Client: What surface of the target does this binder cover?

Consultant: Mostly loops, with hydrophobic and acidic side chains, plus parts of the neighbouring strands and a helix. The target is a YkuS family protein from Petroclostridium, and the binder lays a beta sheet against it. All structures and outcomes here are computed rather than measured.

Client: Here is the target: MGKKIAIEPALTPVKDFLNEKGYNVVSLTHGMRKDSTDYKQFDAIVVTGMSDDFAGMEDTKTDAVVIDASGLTPAQVENEIRTRTK

And the starting 94-residue minibinder, where all replacements are made: SPPPVRVTLTIEKRDENTATYEVTITIRGNDRYDLLVIFVDPDTRRSRVESRDVDVRGTQDFAFRFDAPVDNRVLLRVYVIRDGDIVAVVTIRR

Structure prediction before any mutation:
Amino acid sequence: MGKKIAIEPALTPVKDFLNEKGYNVVSLTHGMRKDSTDYKQFDAIVVTGMSDDFAGMEDTKTDAVVIDASGLTPAQVENEIRTRTK
Amino acid sequence: SPPPVRVTLTIEKRDENTATYEVTITIRGNDRYDLLVIFVDPDTRRSRVESRDVDVRGTQDFAFRFDAPVDNRVLLRVYVIRDGDIVAVVTIRR
Repeated sequence: MGKKIAIEPALTPVKDFLNEKGYNVVSLTHGMRKDSTDYKQFDAIVVTGMSDDFAGMEDTKTDAVVIDASGLTPAQVENEIRTRTK
Repeated sequence: SPPPVRVTLTIEKRDENTATYEVTITIRGNDRYDLLVIFVDPDTRRSRVESRDVDVRGTQDFAFRFDAPVDNRVLLRVYVIRDGDIVAVVTIRR
């Protein structure tokens, strides 16, 4: 039972990579339609073009961890997921 | 074609340590949309995710509010979704 990931639909290489690694990956918009008010079910939300400056501060989870995939390979995105989620 | 979308962020200090952050999404259209709002404090990586299903007729405003520390940095991402397709994306940094 892998971690549950919501991802922007355009990030196909990342989606494919994470699926191959055993993560439960759904489109960001698909998760919206099924349970639009409960994002606590996701361990991470992967987006692009949001920010290039996530400081190295302690990760304080209140909802899903937000990962900006800009400039990252699929393996680097997975590393962010592994280190920032339980 | 995508609908015209405008997003504004208004910050109102509540006390010495807390402010109310209000996101107003203005949409002009004649359709149903899902709104997804992601708030991130990039320094602590704290996030909030809010969503709402809306039926837009003409030009309408939709507001989302959260309390957070005064002077908090905010990365705000808004997705406007029509029938499972992202039709607009807006990003604000403060």

Would Val40Ala, Pro42Leu, Thr44Ala and Arg77Lys together be a gain or a loss for binding?

Consultant: Neither, by prediction, so the start remains the incumbent, our best design so far. Lys77 keeps the salt bridge to target Glu8 but drops a hydrogen bond to Gly49. Ala40 loses target Met50 and Val66, Leu42 trades a backbone bond to target Ala55 for contact with Phe54, and position 44 stays peripheral.

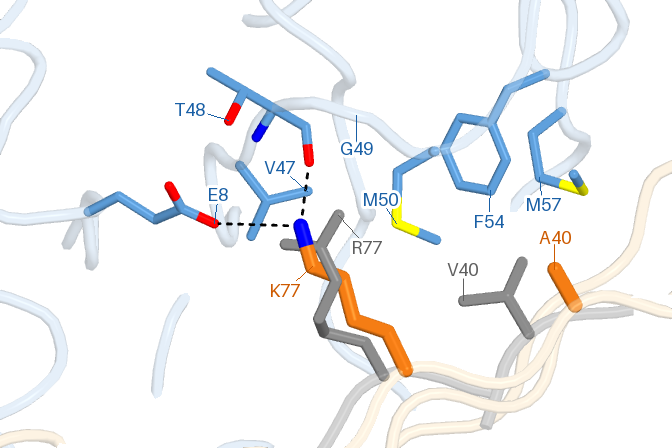
Arg77Lys and Val40Ala near target Glu8, Met50 and Phe54, with old side chains gray, new ones orange and target residues blue. These views use one predicted model apiece and draw its polar contacts as dashes; a bond that most other predictions lack is treated as absent in the text.

Client: Do Asp34Glu, Ser51Glu, Gly84Pro and Ile86Phe sacrifice binding strength?

Consultant: No, predicted strength is preserved, and the incumbent stays. Glu51 gives up serine's contact with target Tyr39, while Phe86 adds target Leu28. Pro84 retains the backbone bond to target Thr29, and Glu34 only grazes the surface.

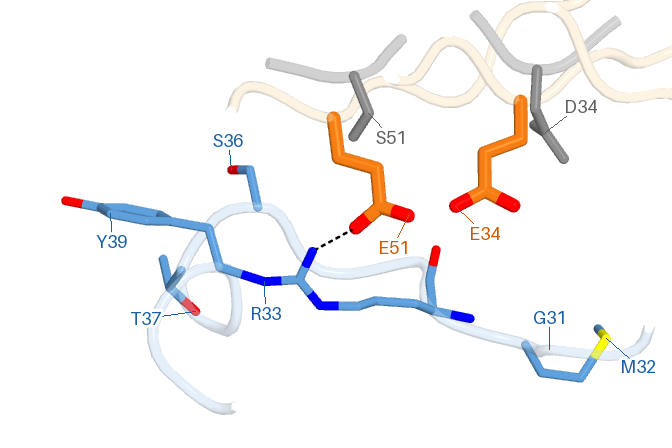
Ser51Glu and Asp34Glu near target Met32, Arg33 and Tyr39.

Client: Is Arg77Lys alone predicted to strengthen or weaken binding?

Consultant: To weaken it. From strand 5, Arg77 pairs with target Glu8, bonds to the backbone of Thr48 and Gly49, and rests on Met50. Lysine has fewer hydrogen-bond donors, which may matter, but this variant has no reliable placement to inspect.

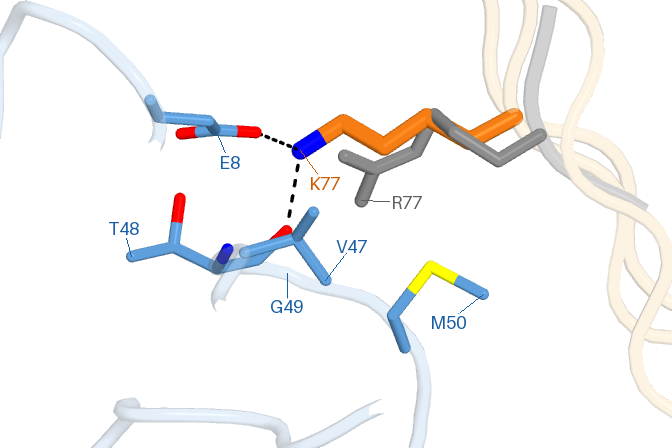
Arg77Lys beside target Glu8, Thr48, Gly49 and Met50.

Client: Would Arg77Glu be a gain or a loss?

Consultant: A large predicted loss, with no dependable binding arrangement. Glutamate would face target Glu8 with a like charge and could not donate arginine's hydrogen bonds to the backbone.

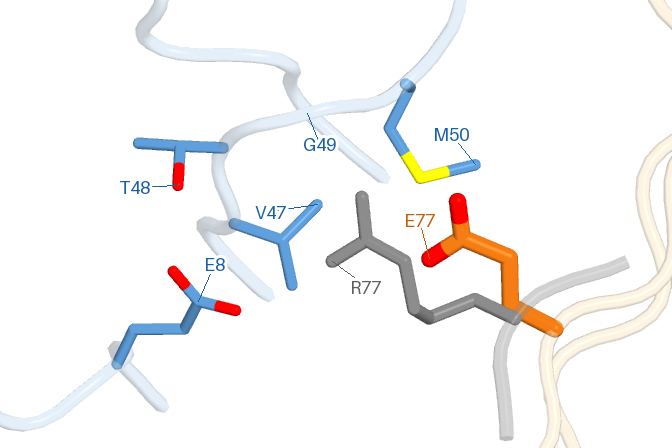
Arg77Glu beside target Glu8, Thr48 and Gly49.

Client: Does Arg45Tyr sacrifice strength?

Consultant: Yes, predicted strength falls. Arg45, on strand 3, lies against target Asp59 and the like-charged Arg84. Tyrosine would remove that repulsion, yet the variant cannot be placed confidently, so arginine may suit the nearby acidic loop.

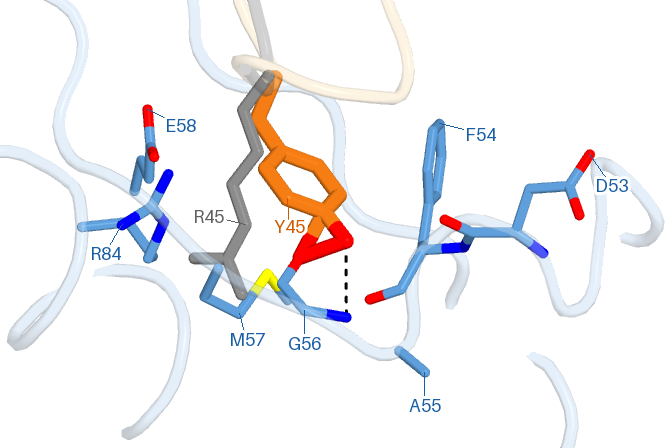
Arg45Tyr near target Asp53, Met57, Glu58 and Arg84.

Client: Is Arg77Thr predicted to strengthen or weaken binding?

Consultant: To weaken it greatly, leaving the placement uncertain. Threonine is neutral and short, which suggests that avoiding repulsion is insufficient and that target Glu8 needs a long, positive partner.

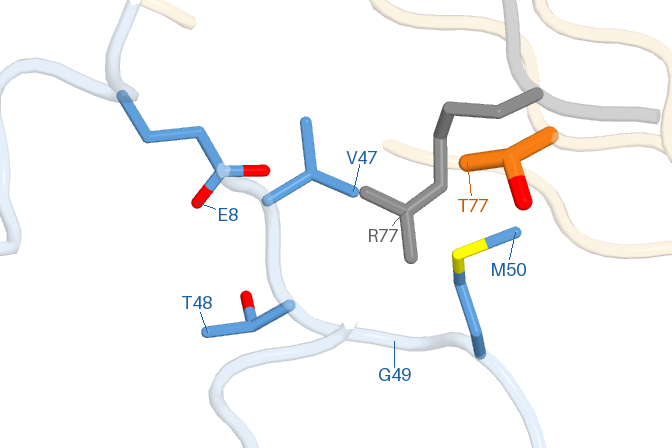
Arg77Thr beside target Glu8, Thr48 and Met50.

Client: Would Pro42Leu, Asp53Ser, Arg77Lys and Gly84Glu be a gain or a loss?

Consultant: A predicted gain, and all four enter the incumbent. Glu84, in a loop, keeps the backbone bond to target Thr29 and adds a hydrogen bond to His30. Lys77 holds target Glu8, while Leu42 and Ser53 only brush the target. Since lysine alone does worse, its companions apparently compensate, though none can be singled out.

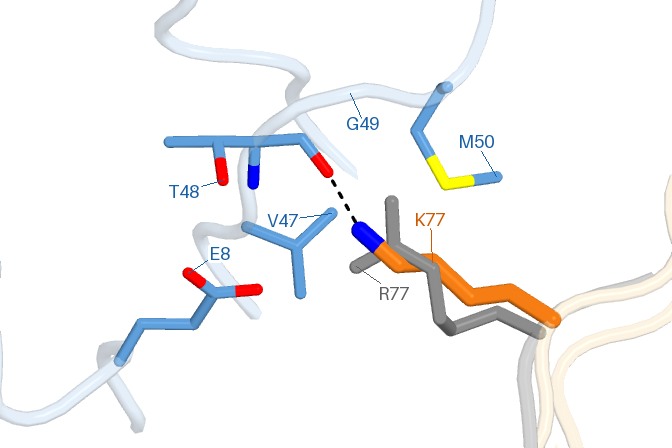
Arg77Lys with target Glu8, Thr48 and Met50.

Client: Does Thr10Arg cost any strength?

Consultant: No, computed strength holds level, and the incumbent stands. Neither side chain at this strand 1 position makes lasting contact with the target.

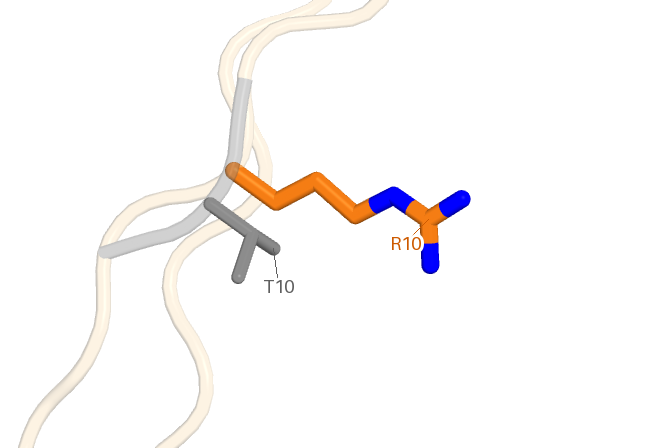
Thr10Arg, with no target residue close enough to draw.

Client: Is the variant with Leu75Ile and Asp83Asn expected to bind more strongly or more weakly?

Consultant: Neither; predicted binding is about the same, so it is not kept. Ile75, on strand 5, retains target Met50 and adds Ser51, while Asn83 loses a faint touch on target Thr29.

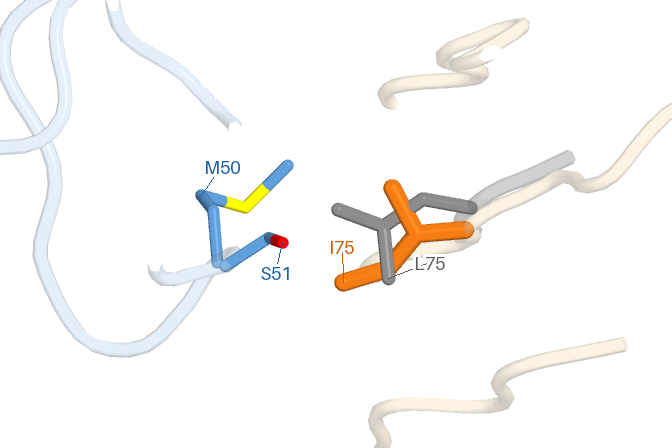
Leu75Ile beside target Met50 and Ser51.

Client: Would Val40Glu, Arg45Glu, Ile81Val and Ile86Asn be a gain or a loss?

Consultant: A large predicted loss, with no trustworthy placement. In the incumbent, Val40 meets target Phe54, Arg45 meets target Met57, and both isoleucines meet target Thr29. New negative charges beside an acidic loop and reduced hydrophobic contact could both contribute.

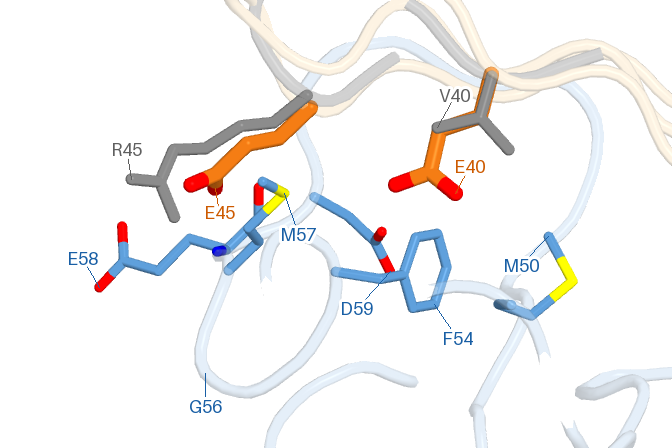
Arg45Glu and Val40Glu laid onto the earlier design's pose, near target Phe54, Met57, Glu58 and Asp59.

Client: Do Arg45His, Arg46Phe, Arg52Ala and Ser53Pro sacrifice strength?

Consultant: Yes, predicted strength drops sharply, and the binding arrangement is uncertain. Of these strand 3 residues, only Arg45 makes firm contact beforehand, with target Met57. Losing three arginines may reduce attraction to the acidic surface, and proline may distort the strand.

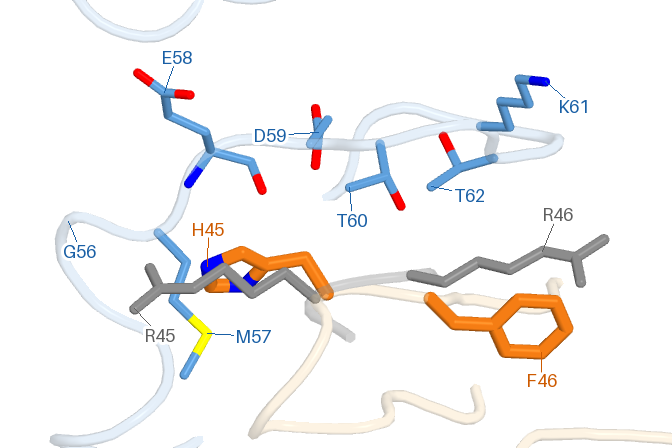
Arg45His and Arg46Phe laid onto the earlier design's pose, near target Met57, Thr60 and Thr62.

Client: Is Leu75Val predicted to strengthen or weaken binding?

Consultant: To strengthen it, and Val75 joins the incumbent. Like leucine, it touches target Met50. Elsewhere, Ile38 gains target Met50, Val40 gains target Val66 and Leu42 gains target Phe54, though Val49 leaves target Ala64. A smaller side chain well suited to strands may let the sheet settle closer.

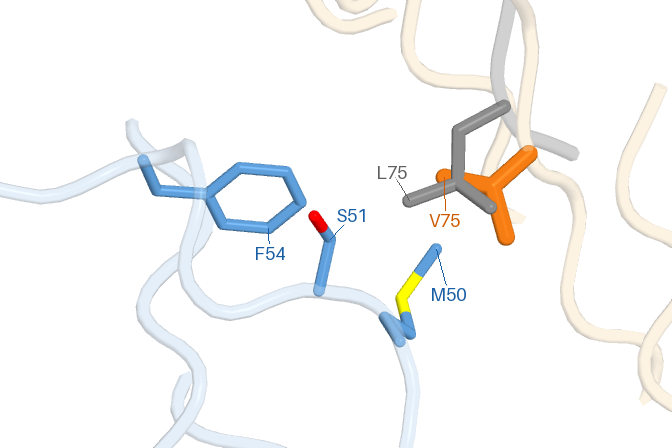
Leu75Val beside target Met50, Ser51 and Phe54.

Client: Would Leu76Tyr with Ile81Ser be a gain or a loss?

Consultant: A large modelled loss. Ser81 scarcely reaches target Thr29, where isoleucine sits firmly, and Tyr76 loses a marginal contact with target Met50. Lost packing or a disturbed strand 5 could be responsible.

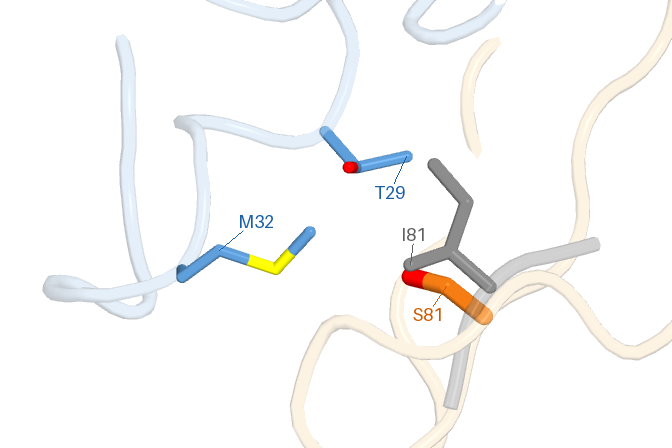
Ile81Ser near target Thr29 and Met32.

Client: Does Leu42Phe sacrifice strength?

Consultant: No, predicted strength is preserved, and Leu42 stays. The ring adds target Asp53 and Met57 to the existing Phe54 contact, but Val40 loses target Val66. Extra contact from this loop brings no evident benefit.

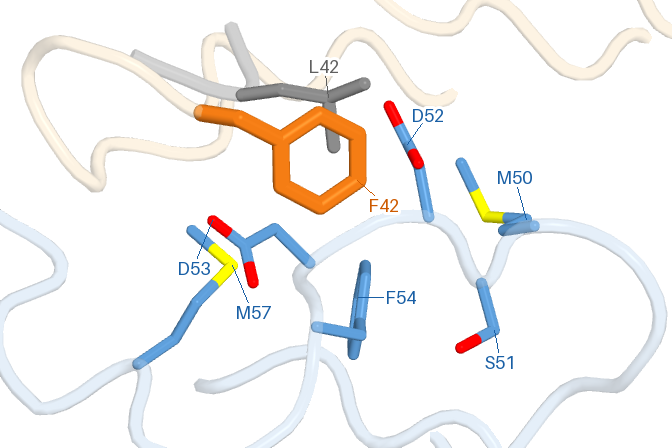
Leu42Phe near target Asp53, Phe54 and Met57.

Client: Are Tyr79Phe and Ile81Phe predicted to strengthen or weaken binding?

Consultant: To weaken it. Without its hydroxyl, position 79 loses the hydrogen bond to target Glu8. Phe81 spreads onto target Leu28 and Met32, while binder Glu84 loses its backbone bond to target Thr29. The added packing may not repay those bonds.

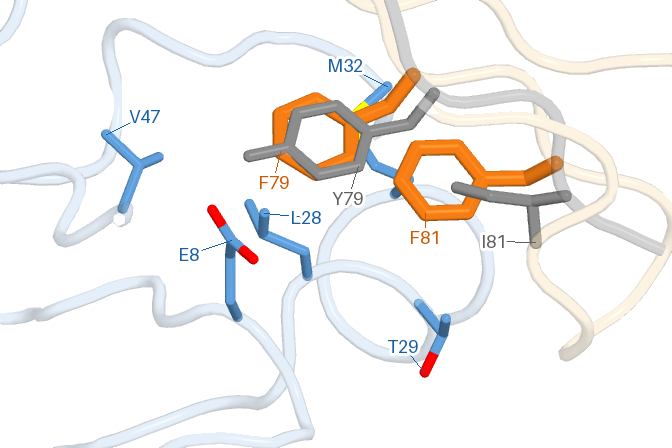
Tyr79Phe and Ile81Phe near target Glu8, Leu28, Thr29 and Met32.

Client: Would Arg73Met be a gain or a loss?

Consultant: A predicted loss. Arg73 forms a salt bridge from a binder loop to target Asp53, whereas methionine finds no stable partner. That points to the charge as the useful feature.

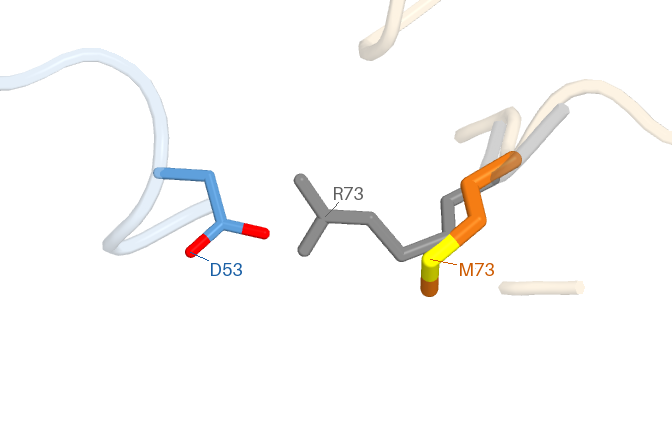
Arg73Met beside target Asp53.

Client: Do Leu36Pro and Ser47Asp sacrifice strength?

Consultant: Yes, expected strength declines. Pro36 trades target Leu28 and Tyr39 for Met32, and may disrupt strand 2. Asp47 gains a salt bridge to target Arg84 but loses serine's bond to the backbone of target Ala64. Binder Val40 and Leu42 also leave target Phe54.

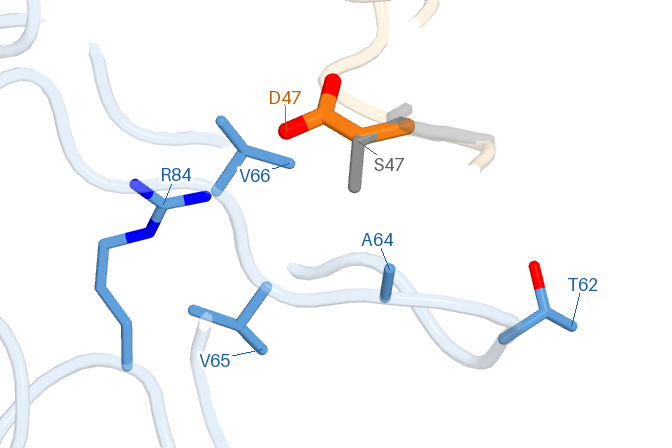
Ser47Asp near target Ala64, Val66 and Arg84.

Client: Is the variant with Arg14Lys and Val40Ala predicted to strengthen or weaken binding?

Consultant: To strengthen it, and both replacements enter the incumbent. Position 14 has no lasting target contact either way. Ala40, on strand 2, keeps target Phe54 and releases Val66, while Arg45 gains a backbone bond to target Glu58 and Tyr79 reaches target Val47. That backbone bond also appears in the earlier Ala40 variant, so alanine may make room for it, though its effect is never isolated.

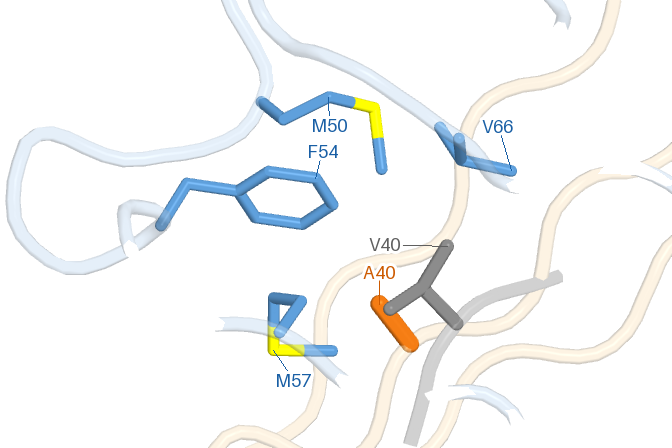
Val40Ala near target Met50, Phe54, Met57 and Val66.

Client: Would Leu42Arg, Asp43Thr, Asp71Gly and Glu84Gly be a gain or a loss?

Consultant: A large predicted loss. Arg42 gains a salt bridge to target Asp52 but leaves Phe54, and Gly84 swaps contact with target His30 for a backbone bond to Thr29. Positions 43 and 71 stay out of steady contact. Binder Arg45 loses its salt bridge to target Asp53 and its bonds to the backbone of Asp53 and Ala55, which may outweigh the new pairing.

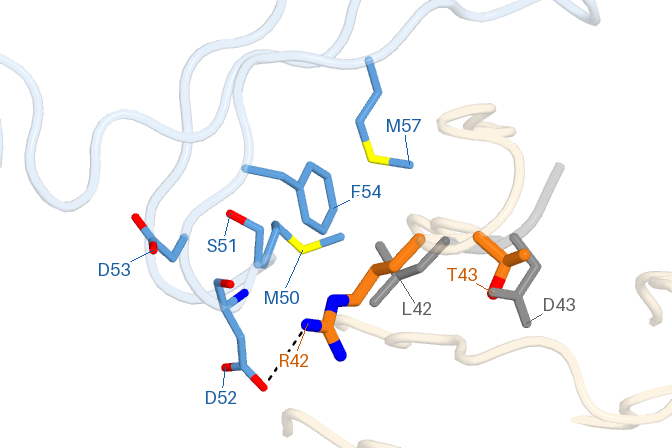
Leu42Arg and Asp43Thr near target Ser51, Asp52, Asp53 and Phe54.

Client: Which design comes out best?

Consultant: The one carrying Arg14Lys, Val40Ala, Pro42Leu, Asp53Ser, Leu75Val, Arg77Lys and Gly84Glu. It is predicted to bind far better than the start, with a confidently modelled interface: SPPPVRVTLTIEKKDENTATYEVTITIRGNDRYDLLVIFADLDTRRSRVESRSVDVRGTQDFAFRFDAPVDNRVVLKVYVIRDEDIVAVVTIRR

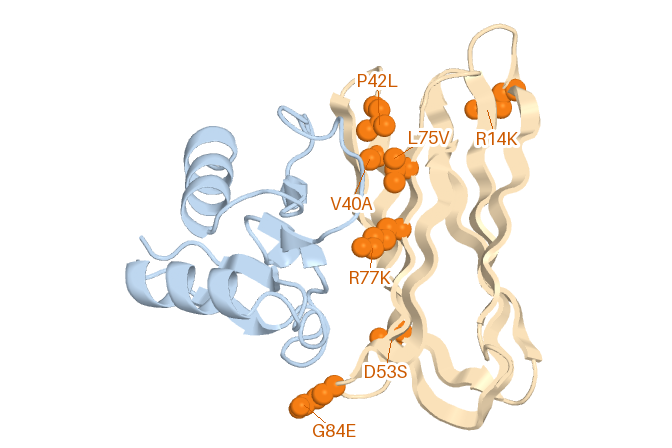
The final complex, with the target pale blue, the binder pale orange and side chains that differ from the start as orange spheres.

Client: So what does this target want from a binder?

Consultant: The predictions favor positive partners for its acidic residues. Target Glu8 takes a long, positive side chain at binder position 77, either arginine or, with suitable accompanying replacements, lysine, alongside the hydroxyl of Tyr79. Target Asp53 takes binder Arg73 and Arg45, the latter also bonding to the target loop's backbone.

They also favor compact hydrophobic residues over target Met50 and Phe54, supplied by binder Ile38, Ala40, Leu42 and Val75. Binder Leu36 covers target Leu28 and Tyr39, binder Ile81 and Ile86 meet target Thr29, and binder Glu84 rests against target His30.

They disfavor an acidic or short residue at binder position 77, and giving up arginine at 45 or 73. With less certainty, because those replacements come in groups, they also argue against proline in the contacting strands and against shrinking Ile81. A bigger side chain or a new salt bridge is no assurance of predicted gain when existing contacts are lost along the way.